Side-chain substitutions in a minibinder against a ChrR-like cupin domain-containing protein

The target was a bacterial ChrR-like cupin domain-containing protein, with the sequence: MPALPASANLPNLLDYVRGLRESDWDAFHPGVTAHWFYKEPDGGAAAVLLRYEPGARVAEHEHVGYEHMLVLEGDEYDETGTYPAGSFVIHPPGTRHSPGSHGGCVALLIYEKAVRFVGSK

The starting minibinder had the sequence: MKLSEESKKILEKFLNDEETKNLSKDRSHKELAEFAKEKLKGNKELENLVWEAIWVVKSSLGLNPFDDDPKDIDSEKFYEEFLEYLREEVR

A model of the two together, with the target as the first chain:
């Protein structure tokens, strides 16, 4: 993963996202791709753009640290509602959800710790 | 996850395949995960299940699910638990 060794300035994050090429997105999950700004080892802090294709969903997981999500384009949903572009959502430790997007979305995630995926009973 | 009957049949066939059962202990967890992704490719339910299983098992082993090459992973234990997770979905 690329390190972020010095302060960076993205003067307009939306313009940055619109300028990303397909090659700038890594595989993440079926129907979801990622653009990592940084990802510390051993499940540490990260900042990432996630891009959902229409209809994509991510399996249920538990937030281990605080996770902050800013929806930049489209909508993301989970069990508690739908989050349109401009939504700033905070997931405290111990909360769980299985997010998805009906029409597709791009969101910035900043988390203190990687999530833990929970199994089906 | 609730699998369709078609998906269950495909998954049962994968799990009973001798290649699946005998996959070498000389392979890394990443190679084992890619084997499953490739074999179950083309079925959306199973593609999602495979990724879920990978992430759940890494989580249960105390590993970061988003680290493709975690240090000190026991690849044989990962694969045993991965296959068992999948078997529970066809029971």
């Amino acid at each position: 993963m690329p390190a972020l060794p010095a302060s960076a300035n993205l003067p307009n994050l939306l313009d940055y996202v619109r300028g990303l090429r397909e090659s700038d997105w890594d595989a993440f999950h079926p129907g979801v791709t990622a653009h990592w700004f940084y990802k510390e080892p051993d499940g540490g802090a990260a900042a990432v753009l996630l891009r959902y294709e229409p209809g994509a969903r991510v399996a249920e997981h538990e937030h281990v640290g605080y996770e902050h999500m800013l929806v930049l384009e489209g909508d993301e949903y989970d069990e508690t509602g739908t989050y349109p572009a401009g939504s700033f959502v905070i997931h405290p430790p111990g909360t769980r959800h299985s997010p998805g997007s009906h029409g597709g979305c791009v969101a910035l995630l900043i988390y203190e710790k990687a999530v833990r995926f929970v199994g089906s009973k | 996850m609730k699998l369709s009957e078609e998906s269950k049949k495909i998954l049962e066939k994968f799990l009973n395949d001798e290649e699946t059962k005998n996959l070498s202990k000389d392979r890394s967890h990443k190679e084992l995960a890619e084997f499953a992704k490739e074999k179950l490719k083309g079925n959306k339910e199973l593609e999602n299940l495979v990724w879920e299983a990978i992430w759940v098992v890494k989580s249960s082993l105390g590993l970061n699910p988003f680290d493709d090459d975690p240090k000190d992973i026991d690849s044989e234990k990962f694969y045993e638990e991965f296959l068992e997770y999948l078997r529970e979905e066809v029971r």

All structures and binding effects described here were computed, and none was measured.

The first mutant carried P65L in a binder loop, and its predicted affinity fell far below that of the incumbent (the best design so far, here the starting one). P65 had rested against target F117, whereas the leucine mutant could not be placed on the target with confidence. Proline restricts the backbone and may have held this loop in a shape suited to binding.

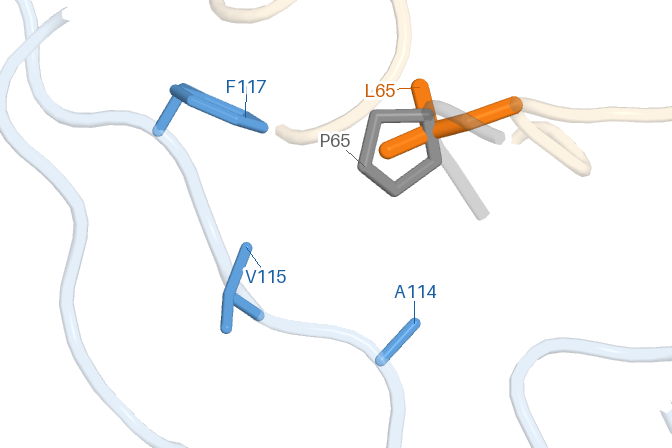
P65L overlaid on the incumbent's pose, with the old side chain in gray, the new one in orange and target A114, V115 and F117 in blue. These views use one predicted model apiece and draw its polar contacts as dashes; the text counts only contacts that most of the models share.

The W55Y mutant, set against the incumbent, was predicted to be a far stronger binder. In the binder's fourth helix, W55 had lain against target F28, H29 and F117. Tyrosine stayed against H29 and F117 and formed a hydrogen bond to the backbone of F28. Binder N48, W51 and F66 also gained contacts with target P30, A27 and Y111, respectively, suggesting that the smaller ring let the surfaces settle closer together. W55Y was carried forward.

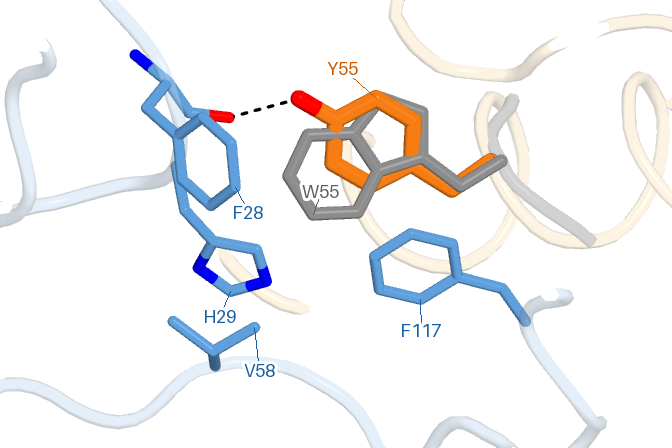
W55Y beside target F28, H29, V58 and F117.

With the new incumbent as the baseline, N48F raised predicted affinity. The asparagine, also in the fourth helix, had touched target P30, while phenylalanine reached target H29 and the loop residues R57, V58 and A59. The ring probably buried a surface that the short, polar amide could not cover. Although binder Y85 lost its hydrogen bond to the backbone of target S120, this mutant became the incumbent.

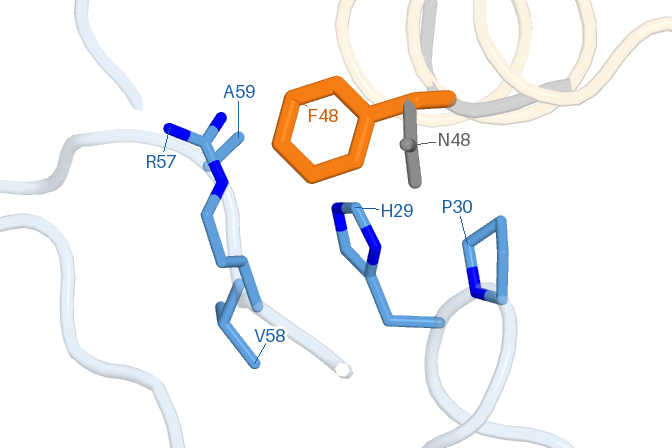
N48F among target H29, P30, R57, V58 and A59.

For E89F, in the binder's fifth helix, computed affinity showed no real departure from the incumbent. Glutamate had only grazed target S120, and phenylalanine leaned on target K121. Binder M1 and E52 gained hydrogen bonds to the backbone of target S120, and E52 also met target G119. These additions lay at the target's chain end, where flexibility may have limited their value. The edit was not kept.

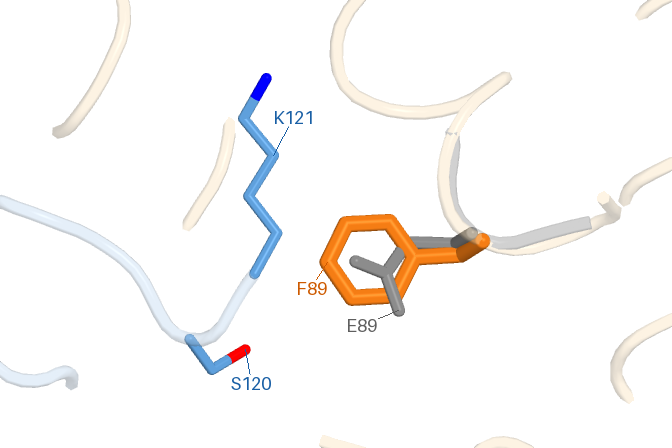
E89F near target S120 and K121.

Set against the incumbent, the Y55F mutant was a weaker binder in the prediction. The ring still met target H29 and F117, but without the hydroxyl, the hydrogen bond to the backbone of target F28 disappeared. Binder F66 also lost touch with target Y111, while binder Y85 regained its bond to target S120. The hydroxyl thus appeared to contribute something beyond the ring's packing, and tyrosine stayed.

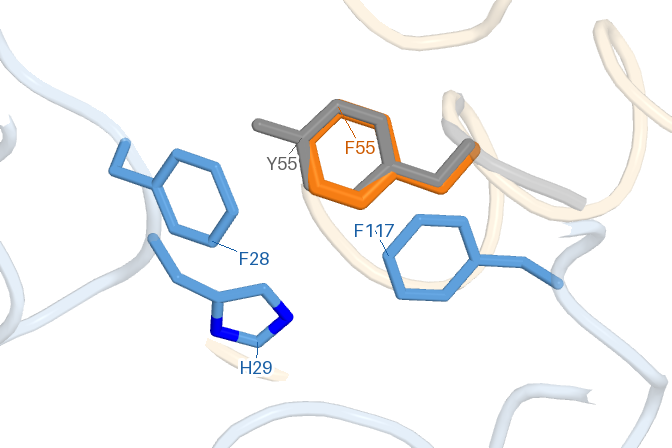
Y55F with target F28, H29 and F117.

Relative to the incumbent, F66K sharply lowered predicted affinity. From its binder loop, F66 had nestled among target F28, W36, Y111, A114, V115 and F117, with its backbone hydrogen-bonded to target K39. No reliable bound arrangement emerged for the lysine mutant, which was discarded. The likely cause was the cost of putting a charge into an aromatic, largely nonpolar pocket while removing the ring that had filled it.

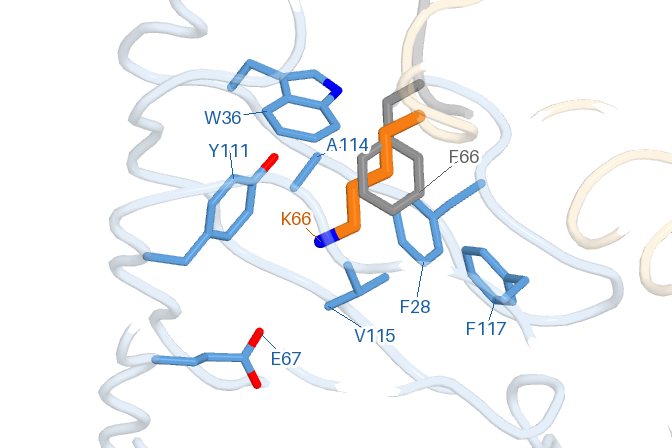
F66K superimposed on the incumbent's pose, with target F28, W36, Y111, A114, V115 and F117.

The predicted affinity of Y55I marked a steep decline from the incumbent. Isoleucine retained the contact with target F117, but neither reached target H29 nor bonded to target F28. The losses spread along the helix, as binder F48 parted from target V58 and binder W51 from target A27 and F28. A short, β-branched side chain seemed unable to span this site or keep its neighbours seated.

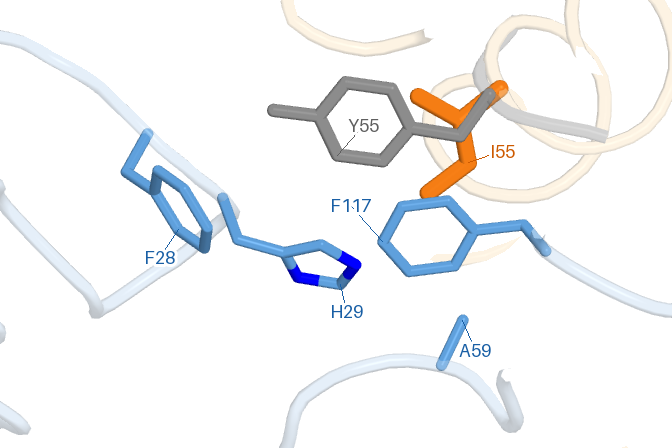
Y55I alongside target F28, H29, A59 and F117.

The F48V mutant was expected to bind far more weakly than the incumbent. Valine gave up target H29, R57, V58 and A59 and touched only P30, as the original asparagine had. The hydrogen bond from binder Y85 to target S120 returned without making up the difference. Nonpolar character alone was apparently insufficient at position 48, where the reach and flat face of a ring seemed to matter.

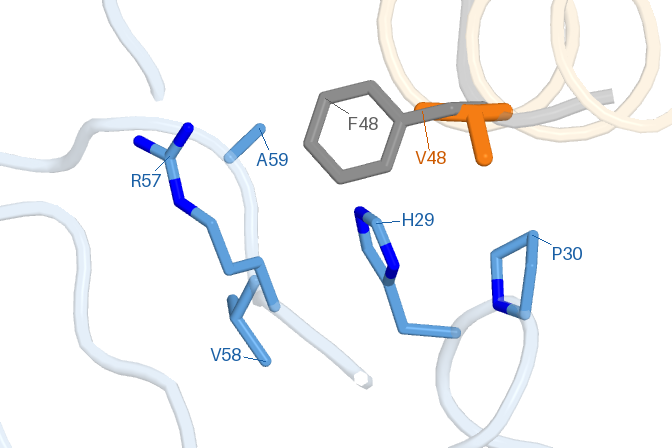
F48V with target H29, P30, R57, V58 and A59.

With the incumbent as the reference, E89Q left modelled affinity near baseline. Glutamine, like glutamate, merely brushed target S120, and binder Y85 recovered its hydrogen bond to that residue's backbone. Taken with E89F, this suggested that neither charge nor bulk mattered much at this peripheral position. Glutamate was retained.

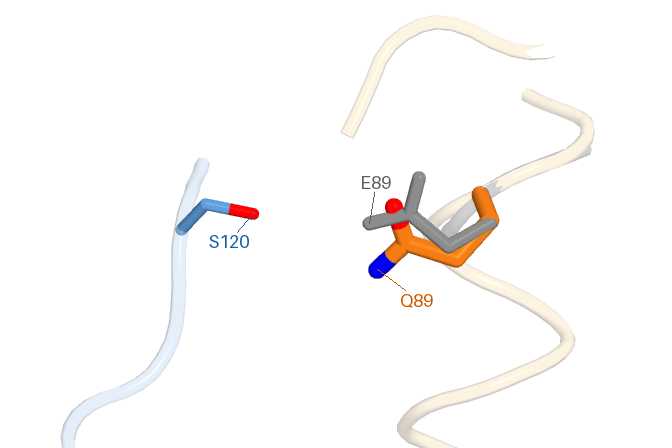
E89Q next to target S120.

The next mutant combined Y55R and S59D, and its computed affinity dropped far below the incumbent's. Arginine preserved tyrosine's hydrogen bond to the backbone of target F28 and its packing with target H29 and F117, and added a hydrogen bond to H29. One helical turn away, aspartate stayed against target R116 but lost serine's contact with target F117, including the hydrogen bond to its backbone. That loss, or the partial burial of either new charge, could have been responsible, but the edits were not tested separately.

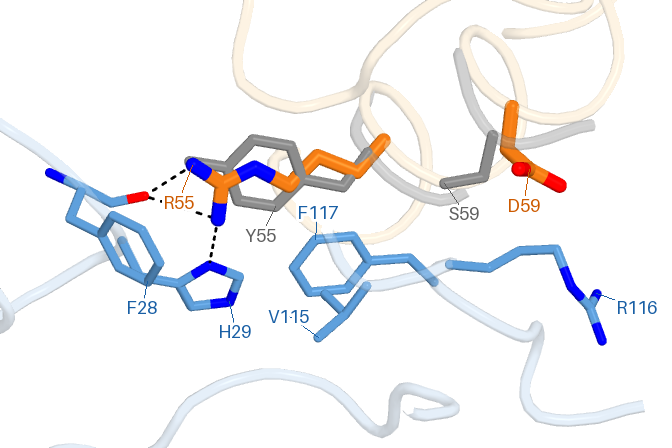
Y55R and S59D with target F28, H29, V115, R116 and F117.

Compared with the incumbent, the W51L mutant was a much weaker predicted binder. From the fourth helix, tryptophan had covered target A27, F28, H29 and P30. Leucine reached only H29 and P30, and binder F66 lost its contact with target Y111. The broad indole was probably needed to cover this stretch of target strand, and W51 remained.

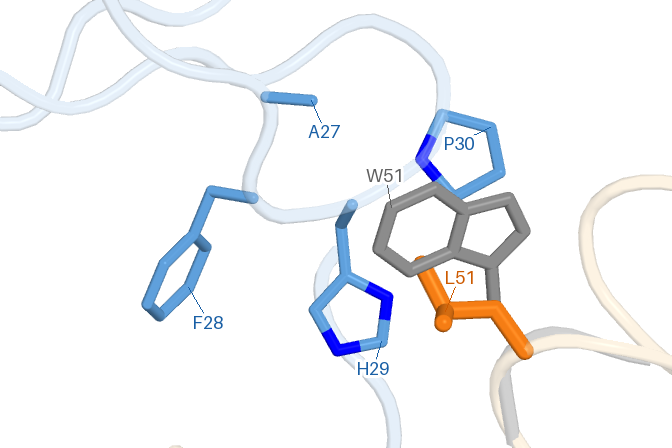
W51L beside target A27, F28, H29 and P30.

Taking the incumbent as the baseline, V56F and S60E together raised predicted affinity. Both lay in the fourth helix. Valine had touched target F117, V118 and G119, and phenylalanine kept only V118 and G119, while neither serine nor glutamate at position 60 made a lasting contact. Binder Y85 regained its hydrogen bond to the backbone of target S120, and binder D67 came near the like-charged target D42. These contacts did not readily explain the gain, and neither edit could be credited alone. Both were carried forward.

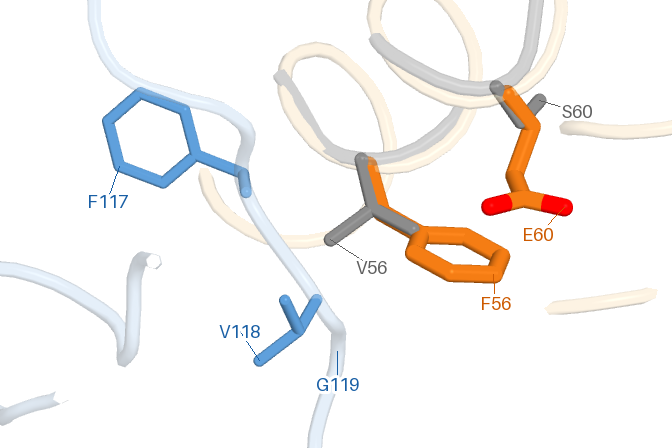
V56F and S60E, shown with target F117, V118 and G119.

For Y85G, the prediction was a decline in affinity from this new incumbent. From the fifth helix, tyrosine had rested on target G119 and hydrogen-bonded to both the backbone and the side chain of target S120. Glycine held no stable contact with the target. Losing this hold on the target's tail plausibly explained the decline, although glycine may also have loosened the helix.

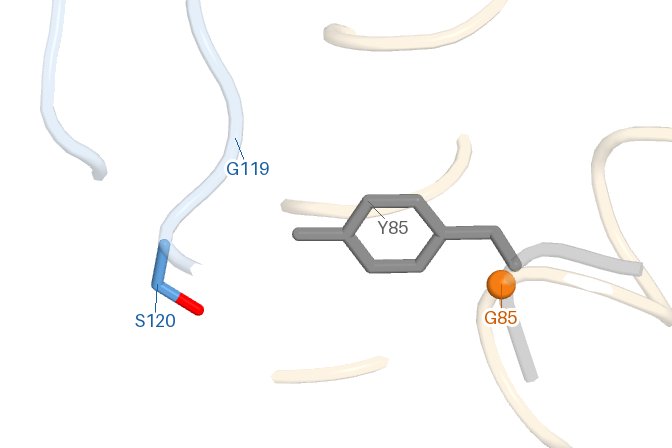
Y85G near target G119 and S120.

The F48N mutant, set against the incumbent, was predicted to bind far more weakly. Restoring the starting asparagine exchanged the contacts with target H29, R57, V58 and A59 for contact with P30. Binder D67 no longer sat near target D42, but any relief from repulsion did not compensate. The ring at position 48 evidently remained important after the edits at positions 56 and 60.

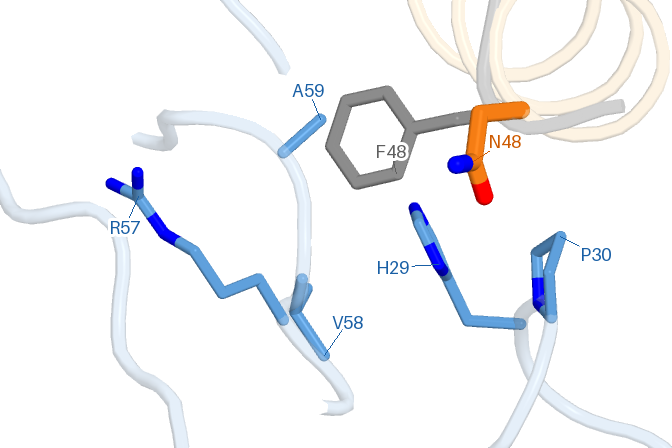
F48N among target H29, P30, R57, V58 and A59.

From the incumbent's baseline, the paired edits E47D and E52K greatly lowered expected affinity. In the fourth helix, E47 had only skimmed target P30, and E52 had lain against target A59. The mutant yielded no dependable model of the complex, so its contacts could not be read. Reversing a charge within the interface was chemically the more drastic edit, but aspartate also suits helices less well than glutamate, and their effects could not be separated.

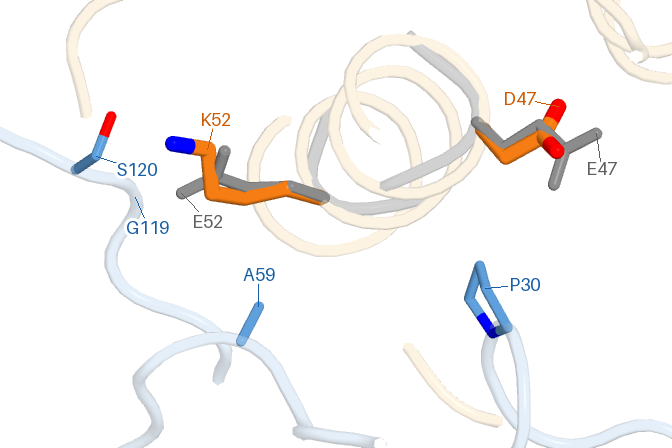
E47D and E52K overlaid on the incumbent's pose, with target P30, A59, G119 and S120.

Y55N brought a decline in predicted affinity from the incumbent. Asparagine still touched target F117 but lost target H29 and the hydrogen bond to target F28, presumably because it was too short. The penalty was milder than that of isoleucine, which had also disturbed neighbouring contacts, although the two were compared with different incumbents.

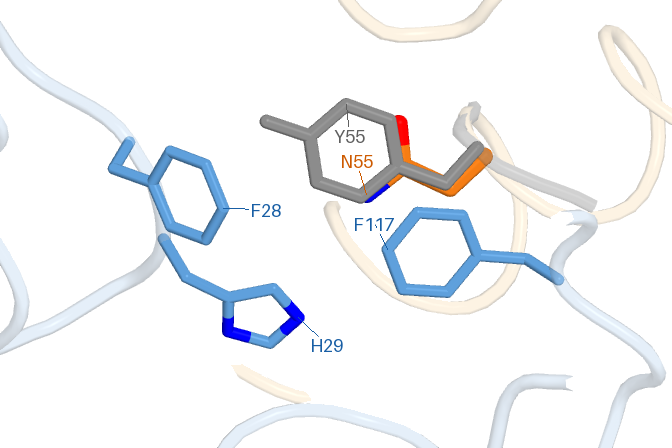
Y55N with target F28, H29 and F117.

The mutant carrying F48W and Y55V was modelled as a far weaker binder than the incumbent. Tryptophan kept target H29, R57 and A59 and traded V58 for P30. Valine kept target F117 but lost H29 and the bond to F28. Binder E52 and Y85 also lost their packing against target A59 and G119, respectively. The resemblance to Y55I made valine a plausible cause, but the effect of tryptophan alone remained unknown.

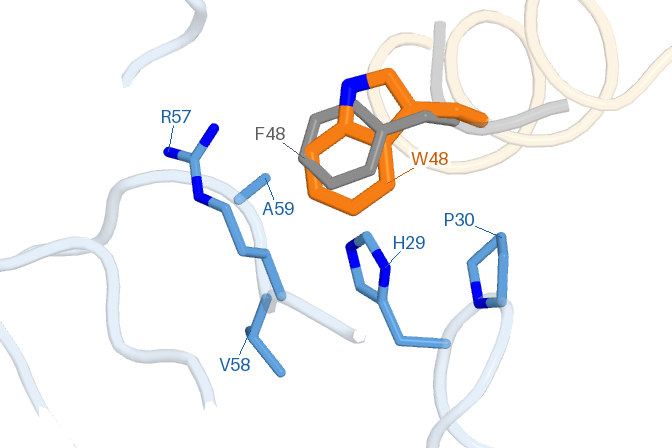
F48W beside target H29, P30, R57, V58 and A59.

With the incumbent as the baseline, F56M and F66E together lowered predicted affinity by a wide margin. F56 had lain against target V118 and G119, and F66 had filled the pocket around target F28, W36 and F117. The mutant's position on the target was too uncertain to assign contacts. As with F66K, a charge in that pocket was the likely difficulty, though a contribution from methionine could not be excluded.

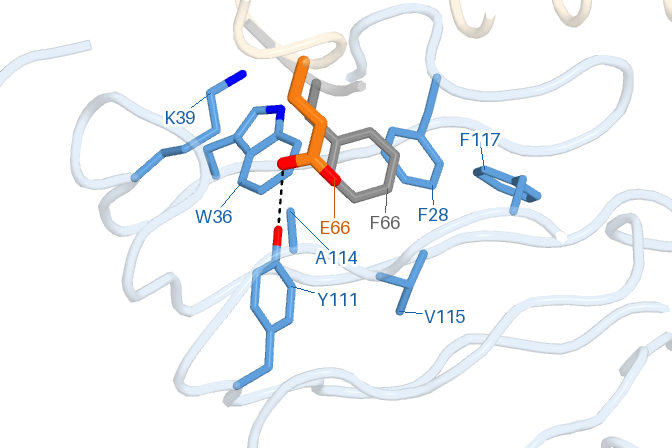
F66E with target F28, W36, K39, Y111, A114, V115 and F117.

The best design overall carried N48F, W55Y, V56F and S60E. It had a confidently modelled interface and was predicted to bind far more strongly than the starting design.

Its sequence was: MKLSEESKKILEKFLNDEETKNLSKDRSHKELAEFAKEKLKGNKELEFLVWEAIYFVKSELGLNPFDDDPKDIDSEKFYEEFLEYLREEVR

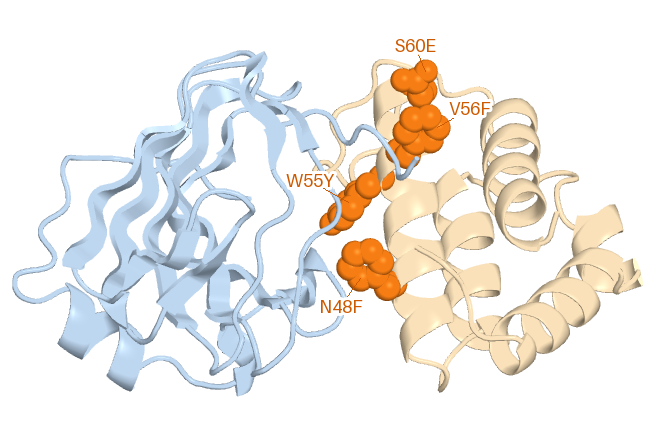
The whole final complex, with the target in pale blue, the binder in pale orange and the side chains that differ from the start as orange spheres.

Against this target, the predictions favored an aromatic face on the binder's fourth helix: phenylalanine at position 48 to reach target H29 and R57 to A59, tryptophan at 51 to cover target A27 to P30, and tyrosine at 55 to meet target H29 and F117 while bonding to the backbone of F28. In the following binder loop, they favored proline at 65 and phenylalanine at 66, the latter filling the target's nonpolar pocket. Tyrosine at binder position 85 held the target's tail. Binder F56 and E60 were favored as a pair, while the case for keeping binder E47, E52 and S59 rested only on combined edits.

The predictions disfavored smaller side chains in place of the rings at binder positions 48, 51, 55 and 85, a ring without the hydroxyl at 55, leucine at 65 and a charge at 66. They were indifferent to the edits tried at binder position 89, where even added contacts with the target's chain end left computed affinity about the same.